The target is a DUF732 domain-containing protein from the Mycobacteriaceae, and the sequence used here may represent just one domain of it.

Target sequence: MFSRLTTASAIVAAALGSTLALSTGTATASPAQDEQFANILTQLDIPHESPEQAATLGNHICRLLAENGAAGPNPVPVVRGVVTTLTNGGLEKGQAVQVMRASAAIYCPQFGSVMGR

The binder is an antibody Fv that starts as: VH: QVQLTESGPGLVAPSQSLSITCTVSGFSLTSYAVHWVRQPPGKGLEWLVVIWWSGKTAYNSALKSRLSISKDNSKSQVFLKMNSLQTDDTAMYYCARRNSMDYWGQGTTLTVSS VL: DIELTQSPATLSVTPGDSVSLSCRASQSVFEIFHWYQQKSHESPRLLIKYGSYPESGIPSRFSGSGSGTDFTLSINSVETEDFGMYFCQQSLFTPFTFGGGTKLEIK

Co-folded model of the target and the binder:
């Protein structure tokens, strides 16, 4: 599943804190966003082969949030369900929570507010 | 079961260079990062360097000019090289797995003395 | 570099007391932050990862809280095997700095 990586160490703070200045939820994801997300996966101990492969995980998490109603009136069960899906896929709970938050911050910022509560 | 074991020369003269080896078992170096951390006697922990599953590395910037890390995936070994040793490099040297450092070796002591 | 400041430097307590150890980061590390225990003559042991998630096998009396810059390790009803050093660490920004440590010692 996981394999080779790129890494940087400073990106999670930028992705989680400063990406709020960016406007889009679906972006034609830029290579820079994919590299940013890949570096976050590195910091979370989640192996990946390339920024492109890392991005497929982020977009999949965003699809799970959207399809299960994270924008709706009761987002808590949806967020928990995504965490459970990730832990069933082999992540530890701490990894799953953090990668879900990073996915939202980079690829679907409309869900960012439901992560922090 | 996951195990990391450090080995090194023990005693080295100032200005020399050395290698310290971390031998791992119970996991693959192609799937996990390995870090080096040191602890001078009676002092705290200092992070030195990491090598990730892909072979990518990151260094403590204060020590970067003197450190290098490499690995041999097929031998399950990670190598720390350190140049221009000084007496204040005397410490216990640990290797640890993952950024959350869930497994540590027992450590190997490096003493830098004339 | 992110500086991690642990306080207090030393806690002297009687077994059965409840204690809190503090760690403050010089800038936000979100929850990419871990706690370790080190007993005399032993390697460090991971206690709490990602701010609040106990490592497998860690007694339930240990808990972590905090996010951003302020983090707390709580030990509810300290036991005799808990005495030793406690270190915090962030793993968001290289260098992945450790705090200076808190010594938990018997009163």
């Amino acid at each position: 599943m996981f394999s080779r990586l790129t890494t940087a160490s400073a990106i999670v703070a930028a992705a989680l804190g400063s990406t709020l200045a960016l406007s889009t939820g679906t972006a034609t994801a830029s290579p820079a966003q994919d590299e940013q997300f890949a570096n976050i996966l590195t910091q979370l101990d989640i192996p990946h082969e390339s920024p492109e492969q890392a991005a497929t995980l982020g977009n999949h998490i965003c699809r799970l949030l959207a399809e299960n109603g994270a924008a709706g009136p009761n987002p808590v069960p949806v967020v928990r369900g995504v965490v459970t899906t990730l832990t069933n896929g082999g992540l530890e709970k701490g990894q799953a929570v953090q990668v879900m938050r990073a996915s939202a911050a980079i690829y679907c910022p409309q869900f960012g507010s439901v992560m922090g509560r | 079961q996951v195990q990391l074991t450090e080995s090194g020369p023990g005693l080295v003269a100032p200005s020399q260079s050395l290698s310290i080896t971390c031998t791992v078992s119970g996991f693959s170096l192609t799937s996990y990062a390995v870090h080096w951390v040191r602890q001078p006697p009676g002092k705290g922990l200092e992070w030195l360097v990491v090598i990730w599953w892909s072979g990518k590395t990151a260094y403590n910037s204060a020590l970067k000019s003197r450190l290098s890390i490499s690995k041999d995936n097929s031998k399950s070994q990670v190598f720390l090289k350190m140049n221009s040793l000084q007496t204040d490099d005397t410490a216990m040297y640990y290797c640890a797995r993952r950024n959350s450092m869930d497994y540590w070796g027992q450590g190997t002591t490096l003493t830098v003395s004339s | 570099d992110i500086e991690l400041t642990q306080s207090p430097a030393t806690l002297s307590v009687t077994p059965g007391d409840s204690v809190s150890l503090s760690c403050r980061a010089s800038q936000s590390v979100f929850e990419i932050f871990h706690w370790y225990q080190q007993k005399s003559h032993e390697s460090p042991r991971l206690l709490i990862k990602y701010g609040s998630y106990p490592e497998s096998g860690i007694p339930s009396r240990f808990s972590g809280s905090g996010s951003g810059t302020d983090f707390t390790l709580s030990i509810n009803s300290v036991e005799t095997e808990d005495f030793g050093m406690y270190f915090c660490q962030q793993s968001l920004f290289t260098p992945f700095t450790f705090g200076g440590g808190t010594k938990l010692e018997i009163k």

The site on the target combines helical residues, including V12, L16, T42 to L44, K93 to Q95, Q98 and R101, with loop residues D45 to H48 and E92. Numbering runs sequentially along each chain. Binder residues are labeled heavy-chain or light-chain, and unlabeled residues belong to the target. All structures and outcomes here are computed predictions, untested by experiment. Each candidate is compared with its parent, the best design up to that point.

## Candidate 1

Heavy-chain S100N replaces a serine whose backbone hydrogen-bonds to D45, and light-chain F30V replaces a ring lying against V12, L16 and G17. The calculation favors the pair, which becomes the parent. The asparagine hydrogen-bonds to E92, while the valine retains L16, now also touched by light-chain I32. Either the new polar contact or the repacking could be responsible.

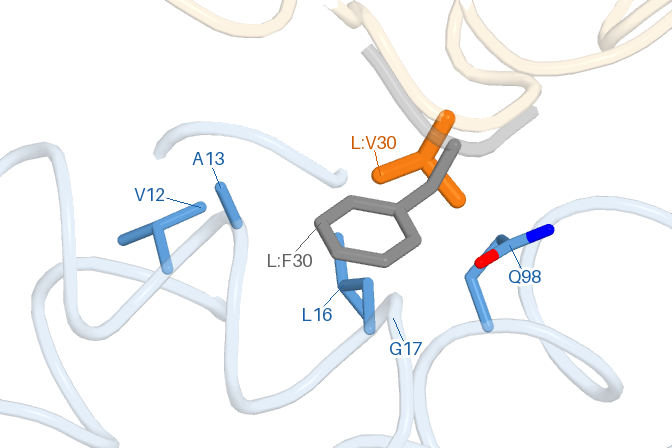
Light-chain F30V near V12, L16 and G17, with the old side chain gray, the new one orange and target residues blue. Throughout, dashed lines are the polar contacts of just the one model drawn; the description keeps to bonds found in a majority of the models.

## Candidate 2

Heavy-chain R98L and light-chain K49R alter two salt-bridge partners of E92. The original arginine also contacts D45 and hydrogen-bonds to Q95. This candidate is strongly disfavored, and no reliable complex emerges. Leucine's inability to make polar contacts is a plausible cause, though the substitutions are not separated.

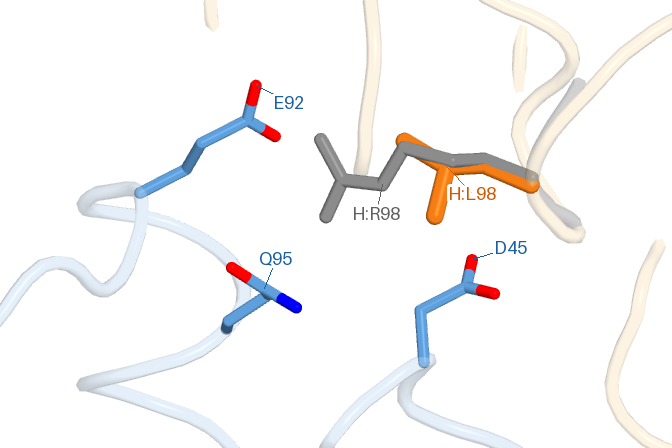
Heavy-chain R98L overlaid on the parent's pose, with D45, E92 and Q95.

## Candidate 3

Heavy-chain W53K replaces a tryptophan that covers T42 and D45 through H48 and hydrogen-bonds to the H48 backbone. Light-chain Y53E replaces a ring resting on K93 and G94. The calculation heavily disfavors the result and cannot place the binder with confidence. Flexible, charged side chains probably stand in poorly for one or both aromatic surfaces.

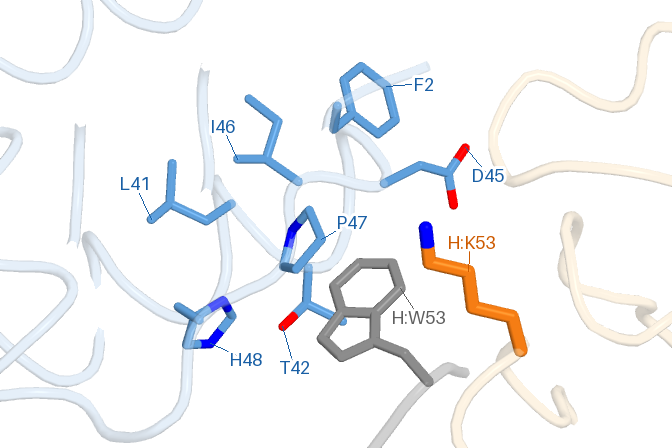
Heavy-chain W53K with T42 and D45 through H48.

## Candidate 4

Light-chain F96L shrinks a side chain that presses against Q43. It is favored and joins the parent. Leucine only grazes Q43, but the backbone of light-chain S91 gains a hydrogen bond to that residue, while light-chain I32 loses L16. Removing the ring may let Q43 settle against the binder's backbone.

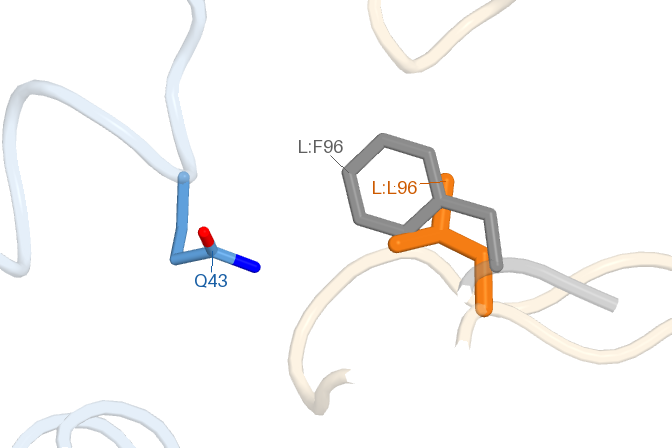
Light-chain F96L beside Q43.

## Candidate 5

Light-chain F93Y adds a hydroxyl to a ring touching S9 and A13. The calculation is essentially indifferent, so the parent stays. Tyrosine keeps both contacts and adds A10, apparently to little effect.

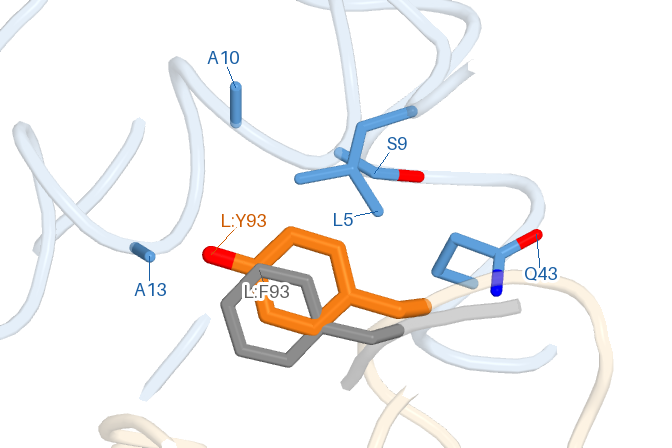
Light-chain F93Y with S9, A10 and A13.

## Candidate 6

Light-chain F93Y, at the ring touching S9 and A13, now accompanies light-chain Y50S. The tyrosine being replaced hydrogen-bonds to the L44 backbone and lies across G94, Q95 and Q98. The combination is disfavored. Serine scarcely reaches G94, the new tyrosine touches S9 and A10, and heavy-chain R98 gains a salt bridge to D45. Since light-chain F93Y alone is neutral, losing light-chain Y50 is the likely cost.

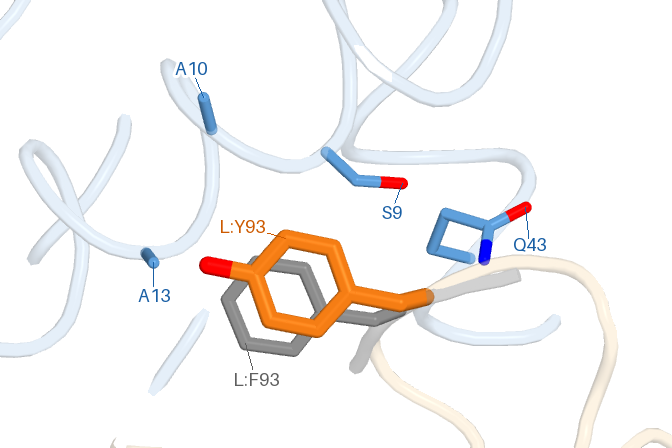
Light-chain F93Y with S9, A10, A13 and Q43.

## Candidate 7

Light-chain I32M changes a contact with L44, and light-chain L92F enlarges a residue that touches V12 and A13 and hydrogen-bonds to Q43 through its backbone. The calculation disfavors the pair. Methionine reaches Q43 and L44, but phenylalanine keeps only the backbone bond, and light-chain Y50 loses its bond to L44. The new shapes may disturb a close fit.

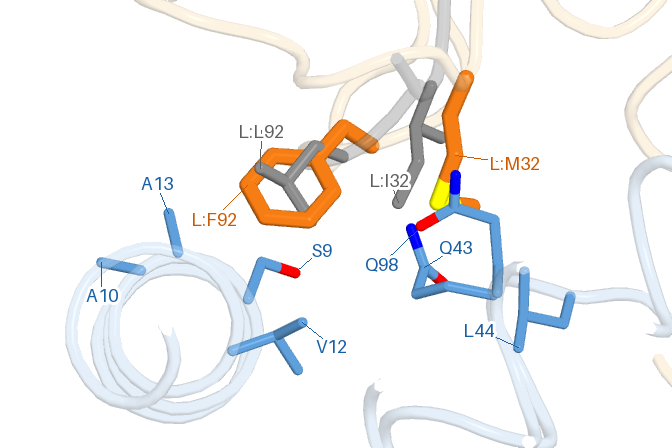
Light-chain L92F and I32M with V12, A13, Q43 and L44.

## Candidate 8

Light-chain Y50A removes the ring spanning L44, G94, Q95 and Q98, while light-chain L92I reshapes the side chain against V12 and A13. The outcome is strongly disfavored. The binder shifts, leaving alanine hardly touching G94 and isoleucine against Q43. Other light-chain contacts with E92, Q43 and S9 disappear, although heavy-chain R98 gains a salt bridge to D45. The missing tyrosine probably contributes, but so may the isoleucine.

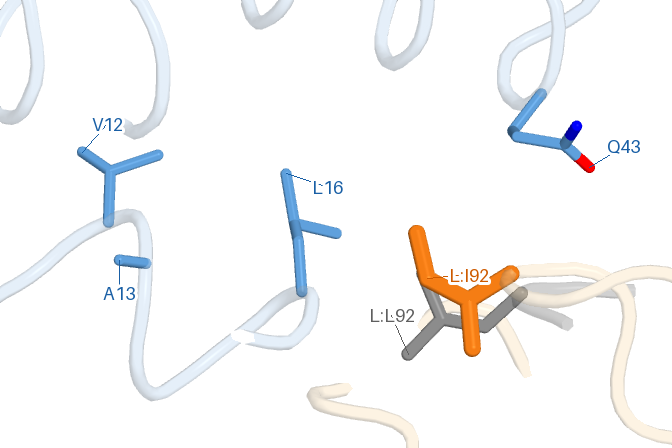
Light-chain L92I with V12, A13, L16 and Q43.

## Candidate 9

Heavy-chain N100K replaces an asparagine that, in the current parent, only brushes D45 and E92. It is disfavored by the calculation. Yet lysine forms a salt bridge with E92 and a backbone hydrogen bond to D45, so the contacts do not explain the result. One possibility is that stripping water from the charge costs more than pairing returns.

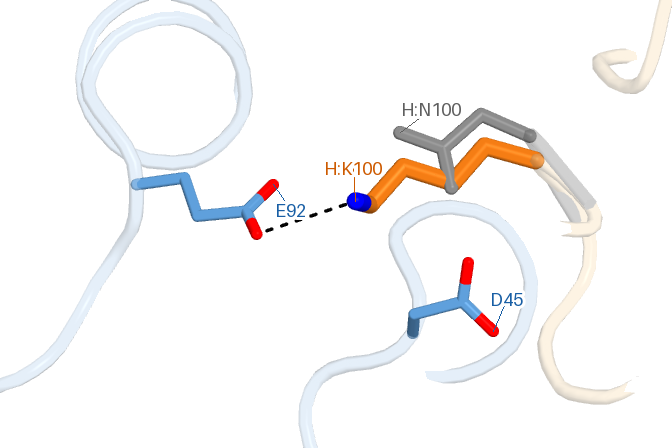
Heavy-chain N100K with D45 and E92.

## Candidate 10

Heavy-chain S31V changes a marginal contact with P47, and light-chain Y50R replaces the tyrosine bonded to L44 and lying over G94, Q95 and Q98. The calculation strongly disfavors this candidate and finds no dependable arrangement. Arginine is large but lacks tyrosine's ring, a likelier cause than the peripheral valine, though neither is tested alone.

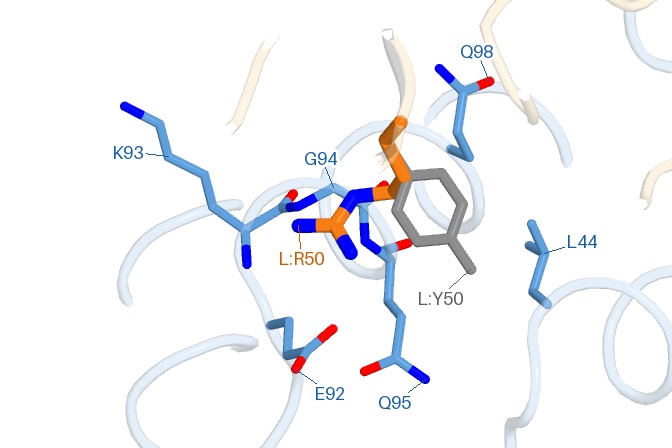
Light-chain Y50R overlaid on the parent's pose, with L44, G94, Q95 and Q98.

## Candidate 11

Light-chain Y50N alone puts an amide at the same contact with L44, G94, Q95 and Q98. It is sharply disfavored, with no convincing placement of the binder. Asparagine can hydrogen-bond, but presumably lacks the reach and flat surface this position needs.

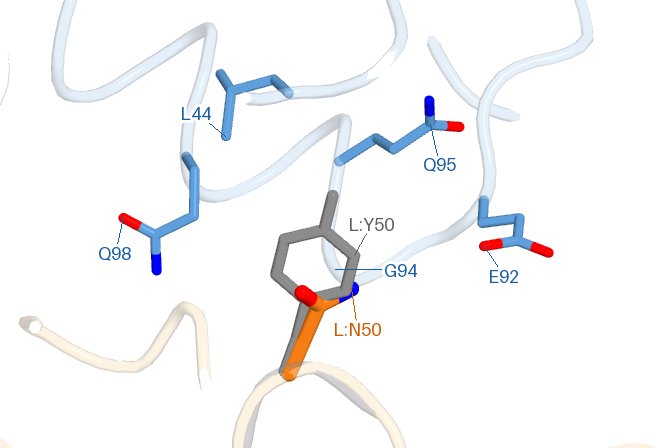
Light-chain Y50N overlaid on the parent's pose, with L44, G94, Q95 and Q98.

## Candidate 12

Light-chain F33L changes a residue with no consistent target contact, and light-chain Y53F removes the hydroxyl from the ring on K93 and G94. The pair is neither favored nor disfavored, and is not kept. Leucine still lacks a consistent contact, and phenylalanine preserves the packing, which probably explains the tie.

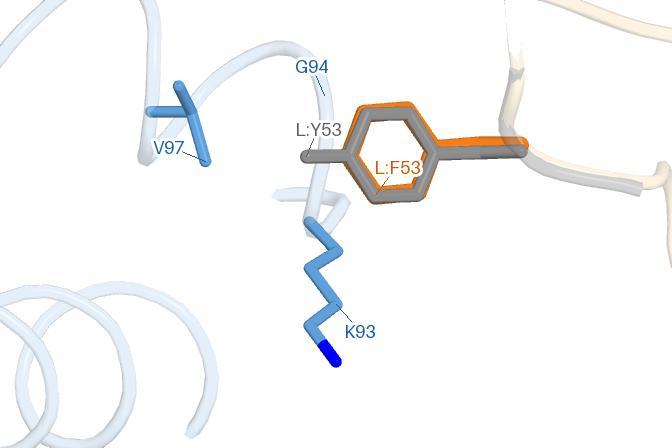
Light-chain Y53F with K93, G94 and V97.

## Candidate 13

Light-chain Y53F, at the K93 and G94 contact, now appears alone. The calculation rates it about level with the parent, which stands. Both contacts persist, suggesting that the hydroxyl is dispensable.

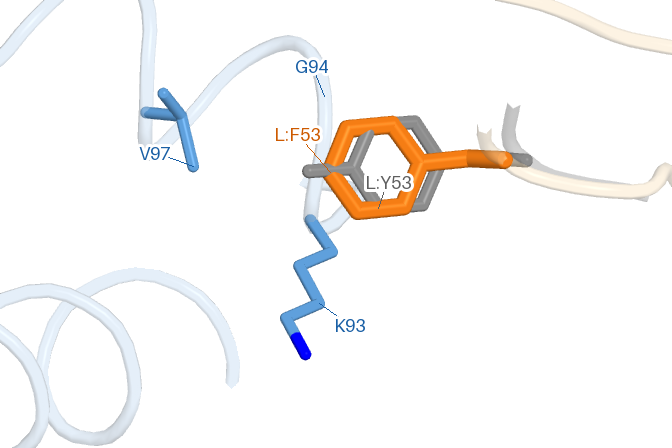
Light-chain Y53F beside K93, G94 and V97.

## Candidate 14

Heavy-chain R98Y replaces the arginine engaging D45, E92 and Q95, and light-chain S91T adds a methyl where the backbone bonds to Q43. Together they are heavily disfavored. The binder moves, tyrosine retains only D45, and threonine scarcely meets Q43. Heavy-chain W53 loses its bond to H48, and light-chain F93 leaves S9. As in candidate 2, the arginine's polar contacts may be missed, though threonine could share the blame.

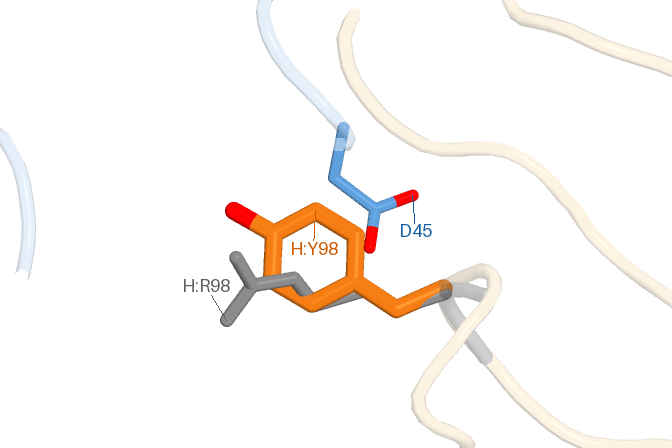
Heavy-chain R98Y beside D45, with the parent overlaid on the new pose.

## Candidate 15

Heavy-chain A33K lengthens a residue that just reaches D45. Light-chain E31G removes a hydrogen bond to Q98 and a salt bridge to R101. The calculation disfavors this by a wide margin. Lysine bonds to the T42 backbone and, along with heavy-chain R98, pairs with D45. However, glycine only skims Q98, heavy-chain W53 loses its T42 packing and H48 bond, and heavy-chain N99 loses its T42 bond. The new salt bridges apparently cannot repay these losses.

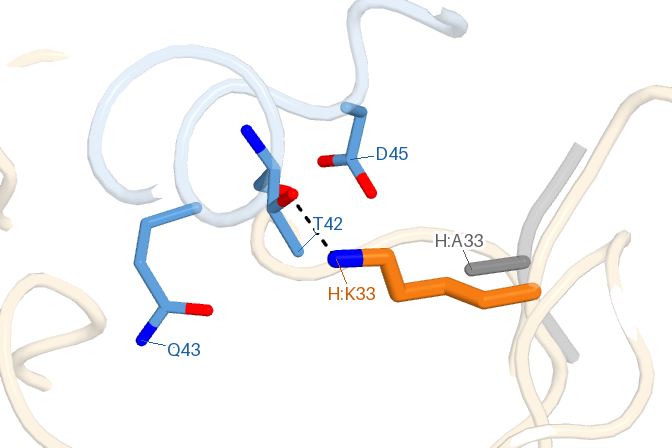
Heavy-chain A33K with T42, Q43 and D45.

## Candidate 16

Light-chain K49G removes a framework lysine salt-bridged to E92, and light-chain F93Y modifies the ring on S9 and A13. The calculation favors the pair, and both are kept. Glycine makes no lasting target contact, and tyrosine merely grazes Q43, so the contacts offer no clear explanation. The neutrality of light-chain F93Y alone points to the glycine, or to the two acting together.

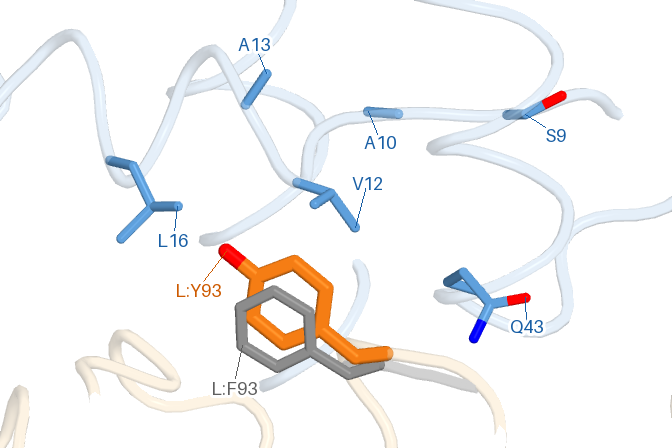
Light-chain F93Y with S9, A13 and Q43.

## The resulting design

Candidate 16 is the best overall, strongly favored over the start and with a confidently predicted interface. It carries heavy-chain S100N and light-chain F30V, K49G, F93Y and F96L.

Final sequence: VH: QVQLTESGPGLVAPSQSLSITCTVSGFSLTSYAVHWVRQPPGKGLEWLVVIWWSGKTAYNSALKSRLSISKDNSKSQVFLKMNSLQTDDTAMYYCARRNNMDYWGQGTTLTVSS VL: DIELTQSPATLSVTPGDSVSLSCRASQSVVEIFHWYQQKSHESPRLLIGYGSYPESGIPSRFSGSGSGTDFTLSINSVETEDFGMYFCQQSLYTPLTFGGGTKLEIK

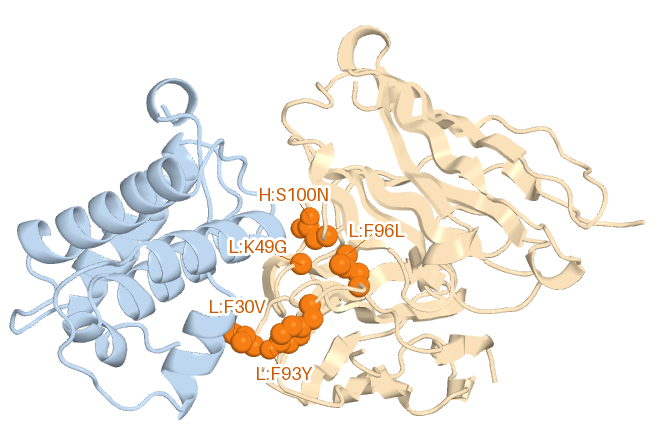
The final complex, with the target pale blue, the binder pale orange and side chains that differ from the start as orange spheres.

The predictions favor aromatic surfaces combined with well-placed polar groups. The clearest preference is tyrosine at light-chain 50, bonding to the L44 backbone while covering G94, Q95 and Q98. Paired substitutions also support keeping heavy-chain W53 over the D45 to P47 loop, heavy-chain R98 against E92 and Q95, light-chain E31 against Q98 and R101, and tyrosine or phenylalanine at light-chain 53. Heavy-chain W52 and N99 contact the region around T42 but are never varied.

Nearby, the predictions favor modest side chains: valine at light-chain 30, leucine at light-chain 92 and 96, and asparagine at heavy-chain 100, with the backbones of light-chain S91 and L92 free to bond to Q43. They argue against trading the central rings for small or charged residues, and against adding lysine merely to pair with D45 or E92. An extra salt bridge does not guarantee better predicted binding, and the best design gives one up at light-chain 49.